Designing an antibody Fv against a bacterial DUF4242 domain-containing protein

The starting design is an antibody Fv whose heavy chain (HC) and light chain (LC) lie across helices and adjoining loops of a bacterial DUF4242 domain-containing protein.

Target sequence: MHRYMVVRTFPAGALAGLDAAGKKAVNKCNSTHNVKWVYSYANADKTKTFCIYEGPNEQAIRDAAASNKIPVDDIIEIPVVLKPK

Starting design: VH: DVQLQESGPSLVKPSQTLSLTCSVTGDSKTSRLWSWIRKFPGNRLEYMGYVIYSGNAYYNPSLKSRISITRDTSKNQYYLDLNSVTTEDTATYYCANEMEEYWGQGTLVTVSA VL: DIVLTQSPATLSVTPGNSVSLSCRASQSVSFWLHWYQQKSHESPRLLIKFASYLESGIPSRFSGSGSGTDFTLSINSVETEDFGMYFCQQQLSDIDTFGGGTKLEIK

Structure prediction before any mutation:
Amino acid sequence: MHRYMVVRTFPAGALAGLDAAGKKAVNKCNSTHNVKWVYSYANADKTKTFCIYEGPNEQAIRDAAASNKIPVDDIIEIPVVLKPK
Amino acid sequence: DVQLQESGPSLVKPSQTLSLTCSVTGDSKTSRLWSWIRKFPGNRLEYMGYVIYSGNAYYNPSLKSRISITRDTSKNQYYLDLNSVTTEDTATYYCANEMEEYWGQGTLVTVSA
Amino acid sequence: DIVLTQSPATLSVTPGNSVSLSCRASQSVSFWLHWYQQKSHESPRLLIKFASYLESGIPSRFSGSGSGTDFTLSINSVETEDFGMYFCQQQLSDIDTFGGGTKLEIK
């Protein structure tokens, strides 16, 4: 399992409708690809997201996004953790 | 920018296999998913299933025992096989890309003895 | 399956008036709700994605709203080219489903 950051751009207002059912569906879909959504950061209007995933390889992350019907701008492997302390 | 075109027979006899081809041209390299959708007489749309880049396919449960969706990435072609057709399978068949931004023109398939 | 119920089935309107079309889901589809137009003898055309995002090339008289289970497509000042069928589609479940459609016709 490897860690990836996925950059996404959403239309303005789209993510305002993301609810528990949507998150559950995403997690279920990701699990069929052996992908785990860890957490995401977003800008204030939620048009740009930076999502952290675990998965076997980049293609699995890309396939999970396609199956979830959500955009992908970039997928970057991020195996190194830099801590302030 | 992306063009999709369905091809295949317009008439199929009951109990036979319906086989259609979706040919994709233009800038399709960003698309990750390719779907088959059909429209019955009376304007009802049914999502049949899709195939993703890895070749995995996902099917409408109502069709799962009869449907196969496959692809040939070297030809940029996507295929629908629907087995054991009946007159209830008479419909206009469409292929579409991810998020259905682009649809083919549709092909009418009539199932008749 | 998530069932999408569109209402009304037929909506008669005089050009220049505004209309609203309803799509109600049997369970939440979050924001994975899209709207299509289909005119006679044409392929469906995507109008609105993710409930409210107007697709490129679609006139600004079209707008969408809603999330979860209740969604609305609005057409401000209907034009003669707007007559035809309108479908909603959900993409939350493993397999997408479509609503039964609303026919927009001239009064």

Every structure and binding effect here is a computer prediction, not a measurement. Numbering is sequential along each chain, and residues without an HC or LC prefix belong to the target.

In the first light-chain loop, LC F31 rests against target F10, A14, L15, G17 and L18, while LC W32 meets L18, G22, V26 and I70. LC S28 and LC S30 hydrogen-bond to D19. LC F50 and LC Y53 cover P11, and LC D96 forms a salt bridge with K69. The heavy chain follows the target from Q59 to I70. Each variant is made from, and compared with, the best design so far, called the parent.

1. What does HC I52H/Y53N do? The variant ranks far worse. In the parent, HC I52 leans on target D63 and HC Y53 on Q59, whereas the variant cannot be placed reliably on the target. Both replacements are more polar, so lost nonpolar packing is a possible cause.

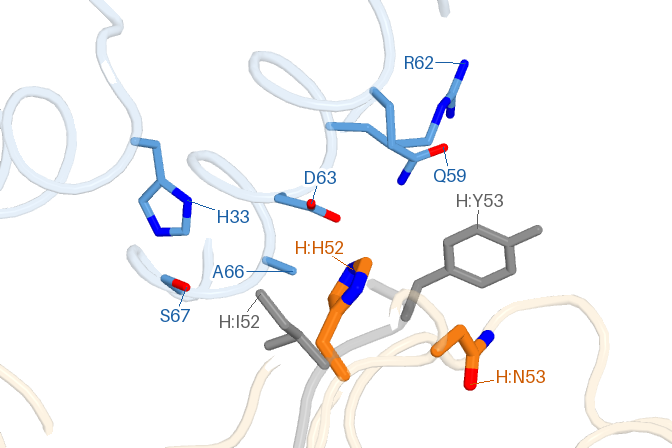
HC I52H/Y53N is overlaid on the parent's pose near target Q59 and D63, with old side chains in gray, new ones in orange and target residues in blue. Here and below, any dashes link polar atoms that lie close in one sampled model; the text goes by what most predictions agree on, which may be fewer bonds.

2. How does LC S30G/F50V/D96H fare? It is predicted to bind much more weakly, and its position is uncertain. Glycine lacks the hydroxyl that LC S30 offers around target G17 and D19, valine has less reach toward P11 and A14, and histidine gives up the negative charge facing K69. Any of these could be responsible.

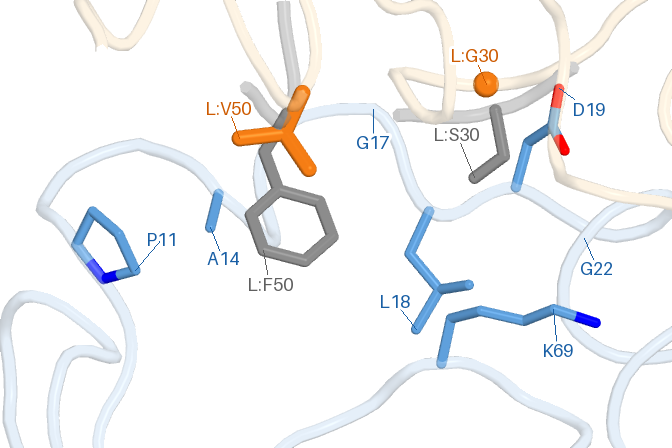
LC S30G/F50V is shown with target P11, A14, G17 and D19.

3. What about HC R32Y/LC S28R/LC F31Y? This is expected to be a far weaker binder. HC R32 originally contacts target A66 and hydrogen-bonds to the I70 backbone, LC S28 bonds to D19, and LC F31 occupies a largely nonpolar patch. A tyrosine hydroxyl may fit that patch poorly, but no dependable model of the variant shows which mutation matters.

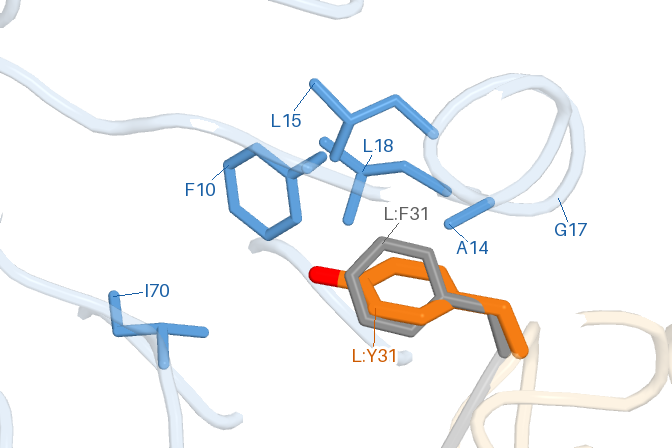
LC F31Y is overlaid on the parent's pose among target F10, A14, L15 and L18.

4. Does HC Y50M/HC Y53E/LC F31I help or hurt? It is predicted to be very harmful, leaving the binding mode unresolved. In the parent, HC Y50 only grazes target S67 and K69, HC Y53 meets Q59, and LC F31 spans the patch from F10 to L18. Isoleucine branches close to the backbone and may cover that patch badly, though the HC mutations could also contribute.

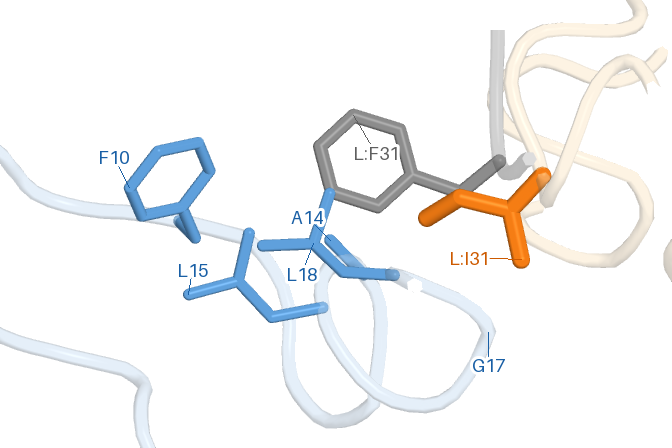
LC F31I appears beside target F10, A14, L15, G17 and L18.

5. What happens with LC F50G alone? The variant ranks far worse and has no trustworthy placement. Glycine removes the whole ring that lies against target P11 and A14. Aromatic rings stack well on proline, and this single mutation suggests that the packing is important here, although added backbone flexibility may also count.

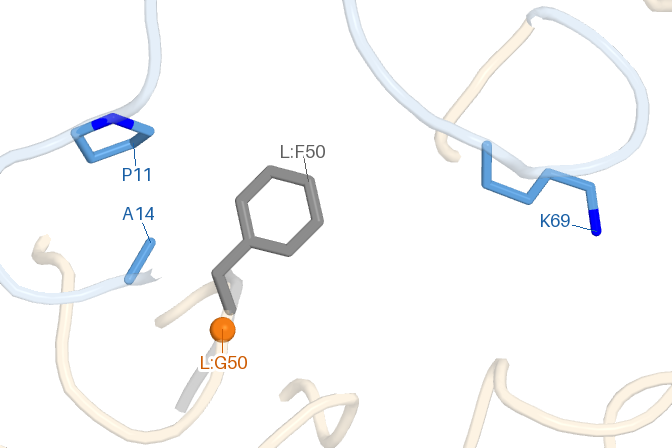
LC F50G is superimposed on the parent's pose near target P11 and A14.

6. How does LC S30N compare with the parent? It is predicted to bind far worse. LC S30 hydrogen-bonds to the backbone of target G17 and D19, and to the D19 side chain. Asparagine can also make hydrogen bonds, but its larger amide probably cannot match that close geometry. The variant's own contacts are uncertain.

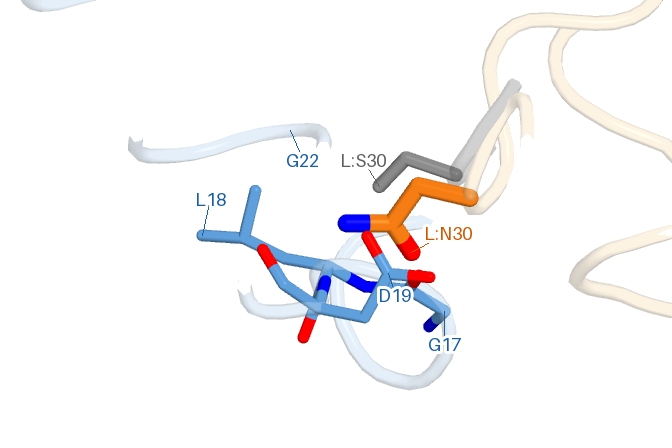
LC S30N is overlaid on the parent's pose beside target G17, L18 and D19.

7. What does HC I52L change? The variant is predicted to bind better and becomes the parent. Leucine lies against target D63 just as isoleucine does, while HC Y50 gains a hydrogen bond to S67 and HC Y53 loses its packing against Q59. Moving the branch one carbon outward may let the loop settle more favorably along the helix.

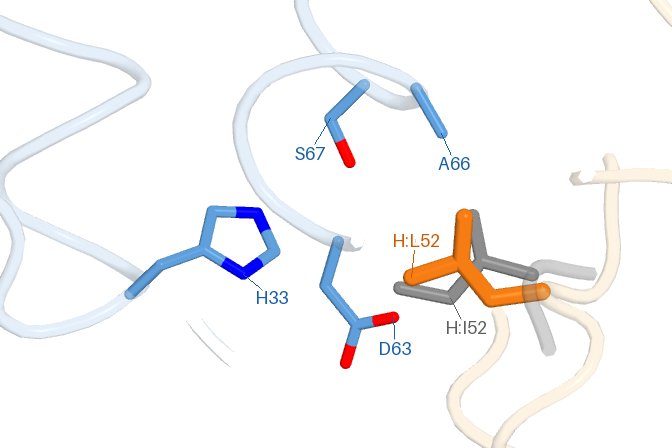
HC I52L is shown with target H33, D63, A66 and S67.

8. What follows from HC L52F/LC Y53W? The variant is expected to be a much weaker binder, with no reliable bound arrangement. Both mutations enlarge side chains that already touch the target, HC L52 at D63 and LC Y53 at P11. Crowding at either site is a reasonable guess.

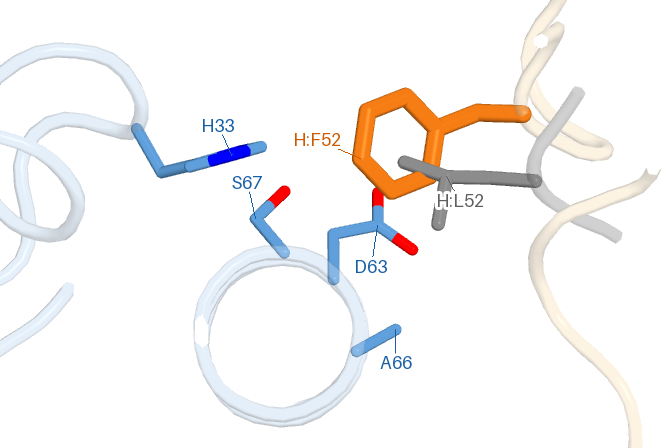
HC L52F appears near target H33, D63, A66 and S67.

9. How does HC R32Y/LC S30L turn out? It ranks far worse, and its orientation on the target is unclear. Tyrosine replaces the arginine that reaches target A66 and the I70 backbone. Leucine puts nonpolar bulk where serine bonds to G17 and D19, which fits the intolerance seen with LC S30N, although the effects are not separated here.

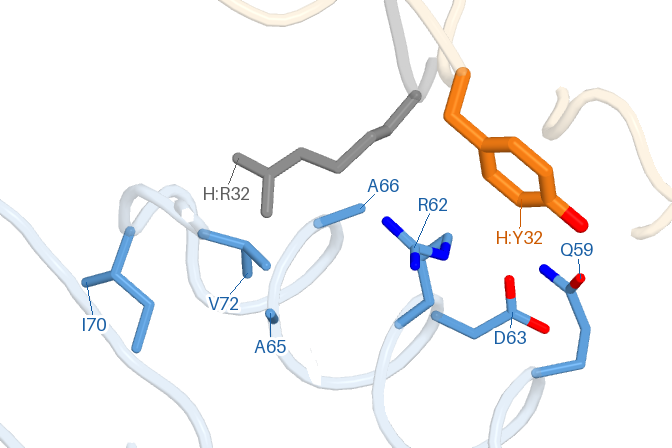
HC R32Y is superimposed on the parent's pose near target D63, A66 and I70.

10. What is the effect of LC F50L/Y53K/D96M? It is predicted to bind more weakly. LC L50 and LC K53 both still rest on target P11, but LC M96 offers K69 only packing in place of a salt bridge. LC S30 also loses its bond to the D19 side chain. Leucine may partly substitute for the ring, with the lost polar interactions contributing to the decline.

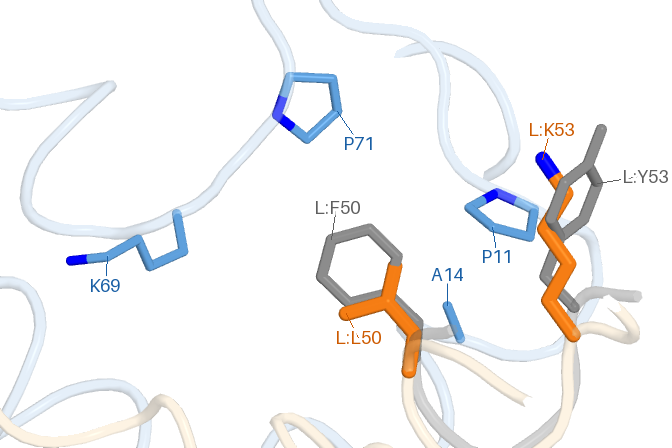
LC F50L/Y53K is shown with target P11, A14 and K69.

11. Where does HC Y58R/LC F50V rank? It ranks far worse. HC R58 turns a glancing contact into hydrogen bonds with target T32 and H33, and LC Y53 gains one to the A12 backbone. However, LC V50 no longer holds P11, LC F31 loses F10, LC W32 loses L18, and LC S30 loses its bond to the D19 backbone. The new bonds apparently cannot repay a loosened light chain.

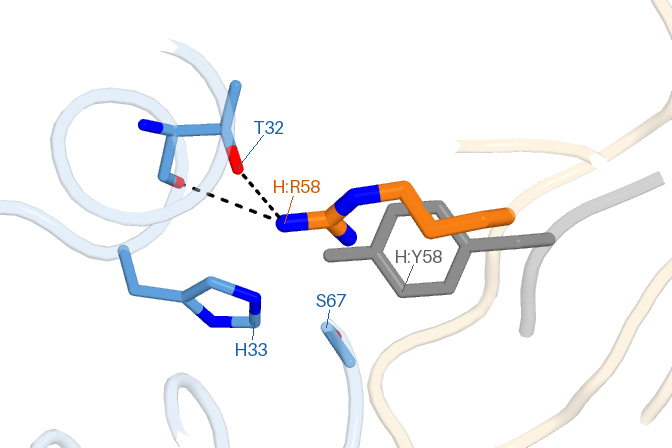
HC Y58R appears with target T32, H33 and S67.

12. What does LC S28G/F31Q/L92F do? It is predicted to be very harmful, and no convincing complex emerges. Glycine removes a hydroxyl next to target D19, glutamine brings a polar amide to the patch around F10 and L18, and phenylalanine adds bulk where leucine meets A25. Each is a plausible liability.

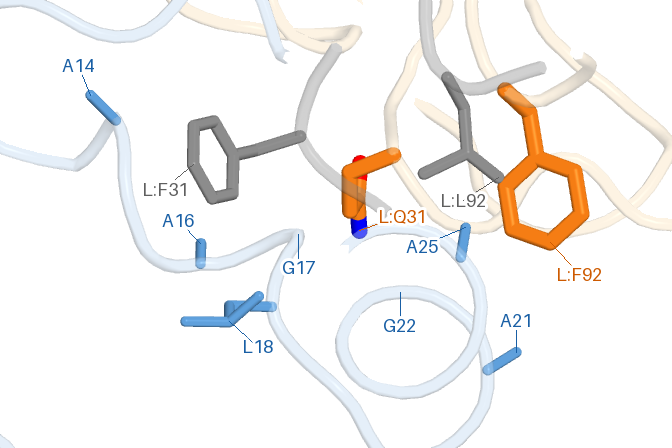
LC F31Q/L92F is shown near target A14, G17, L18 and A25.

13. How about HC R32E/LC F31M/LC A51I? This variant is predicted to bind far more tightly, and all three mutations pass into the new parent. LC M31 keeps the ring's packing partners and adds a backbone-to-backbone hydrogen bond with target G17, perhaps because a flexible side chain lets the loop approach closely. LC I51 now brushes G17, and HC L33 gains contact with A66. HC E32 gives up arginine's contacts with A66 and I70 and puts a negative charge near D63. That looks unfavorable, so the contacts do not explain its role, and no single mutation can take the credit.

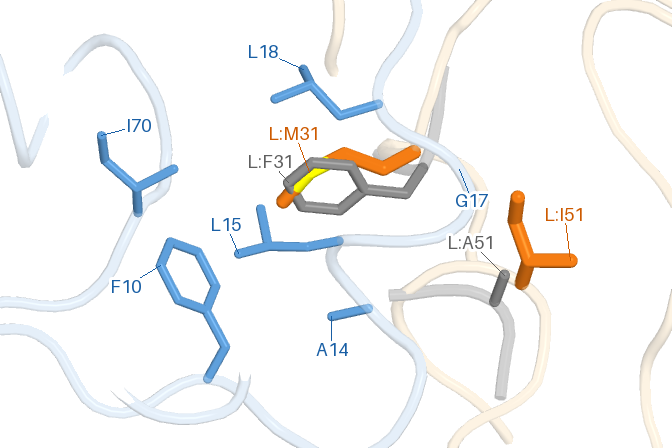
LC F31M/A51I appears among target F10, A14, L15, G17 and L18.

14. What does LC S30Q do in this parent? It is predicted to bind much worse, with no dependable placement. The parent's serine still bonds to target G17 and D19, and glutamine is probably too long to take its place. As with asparagine, being polar does not seem to be enough.

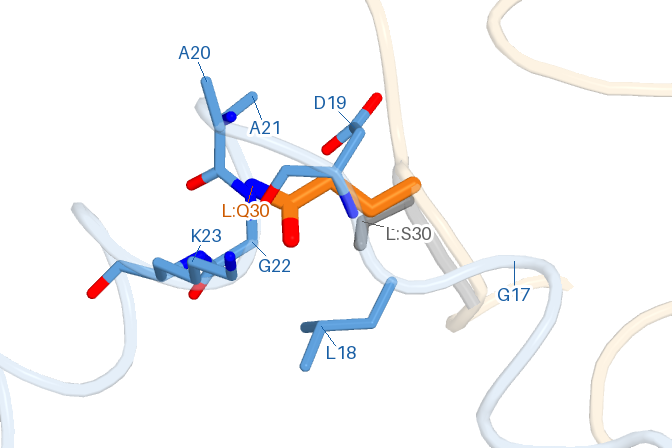
LC S30Q is overlaid on the parent's pose near target G17, D19 and G22.

15. Does HC N56K/LC Y53A help or hurt? It is predicted to be helpful, and both mutations are carried forward. HC K56 exchanges a faint contact with target D63 for an equally faint one with H33, while LC A53 still meets P11 with only a methyl group. The tyrosine ring seems dispensable, but these contacts do not explain the gain.

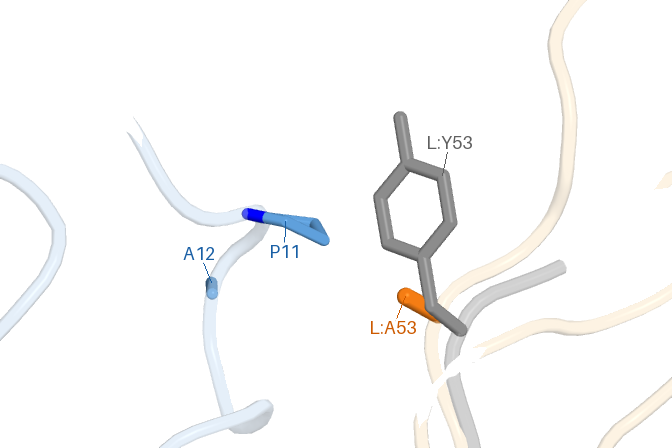
LC Y53A is shown beside target P11 and A12.

16. What comes of HC Y53R/LC D94G? The variant ranks about the same, so the parent stays. HC Y53 only skims target Q59, LC D94 forms a salt bridge with K28, and neither replacement keeps a steady contact. The bridge may be worth little, as is common for charges exposed to water, or the mutations may offset each other.

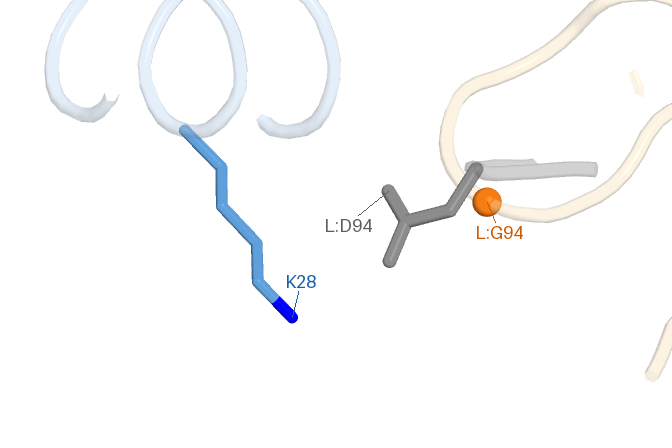
LC D94G appears with target K28.

17. How does HC L52R/HC K56R/LC S28A fare? It is expected to be a far weaker binder. HC R52 leaves target D63 to hydrogen-bond with H33, HC S54 loses its bond to D63, and HC R56 finds no lasting partner. LC A28 gives up the bond to D19 and merely grazes A21. Although HC E32 gains packing against A66, the losses at D63 and D19 probably outweigh the additions.

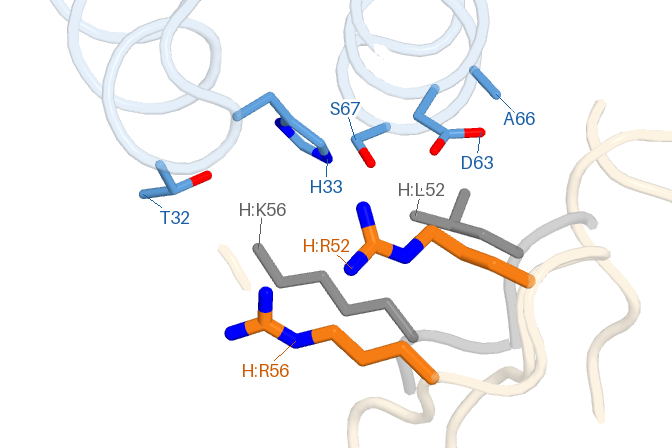
HC L52R/K56R is shown with target T32, H33 and D63.

The best design overall is variant 15, which carries HC R32E/I52L/N56K and LC F31M/A51I/Y53A. It is predicted to bind far better than the starting design.

Final design: VH: DVQLQESGPSLVKPSQTLSLTCSVTGDSKTSELWSWIRKFPGNRLEYMGYVLYSGKAYYNPSLKSRISITRDTSKNQYYLDLNSVTTEDTATYYCANEMEEYWGQGTLVTVSA VL: DIVLTQSPATLSVTPGNSVSLSCRASQSVSMWLHWYQQKSHESPRLLIKFISALESGIPSRFSGSGSGTDFTLSINSVETEDFGMYFCQQQLSDIDTFGGGTKLEIK

Its interface is modelled with confidence. Here HC E32 hydrogen-bonds to target Q59 and lies against R62, which may offset its closeness to D63.

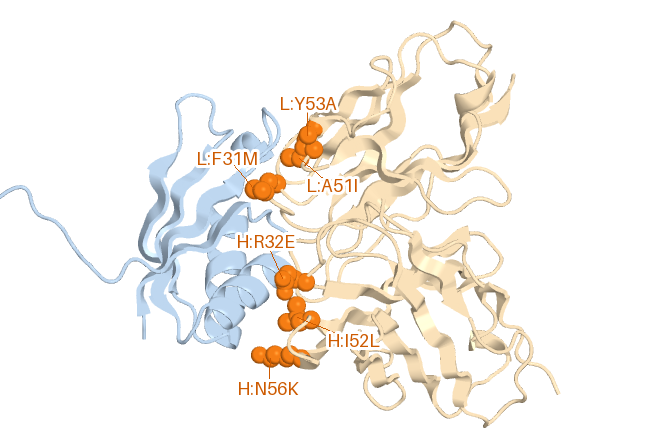
The whole final complex is shown with the target in pale blue, the binder in pale orange and side chains that differ from the start as orange spheres.

For this target, the predictions favor a close light-chain fit along the stretch from F10 to D19. That means serine at LC 30 for hydrogen bonds to G17 and D19, supported by LC S28, and an adaptable nonpolar side chain at LC 31, methionine in the best combination. Phenylalanine is favored at LC 50 to cover P11 and A14, while LC 53 can be small. LC W32 links L18 and V26 with I70 and looks central, though it is never varied.

Across the rest of the site, the predictions favor leucine at HC 52 against D63, flanked by hydrogen bonds from HC S54 to D63 and from HC Y50 to S67. Target K69 is held by HC L33, HC M99 and LC Q91, with an acidic partner at LC 96.

The clearest things to avoid are larger side chains at LC 30 and removal of the side chain at LC 50. Variants with aromatic or charged residues at HC 52, or with tyrosine, isoleucine or glutamine at LC 31, also rank far worse, though always alongside other mutations. New hydrogen bonds around T32 and H33 are not predicted to make up for losing the central contacts.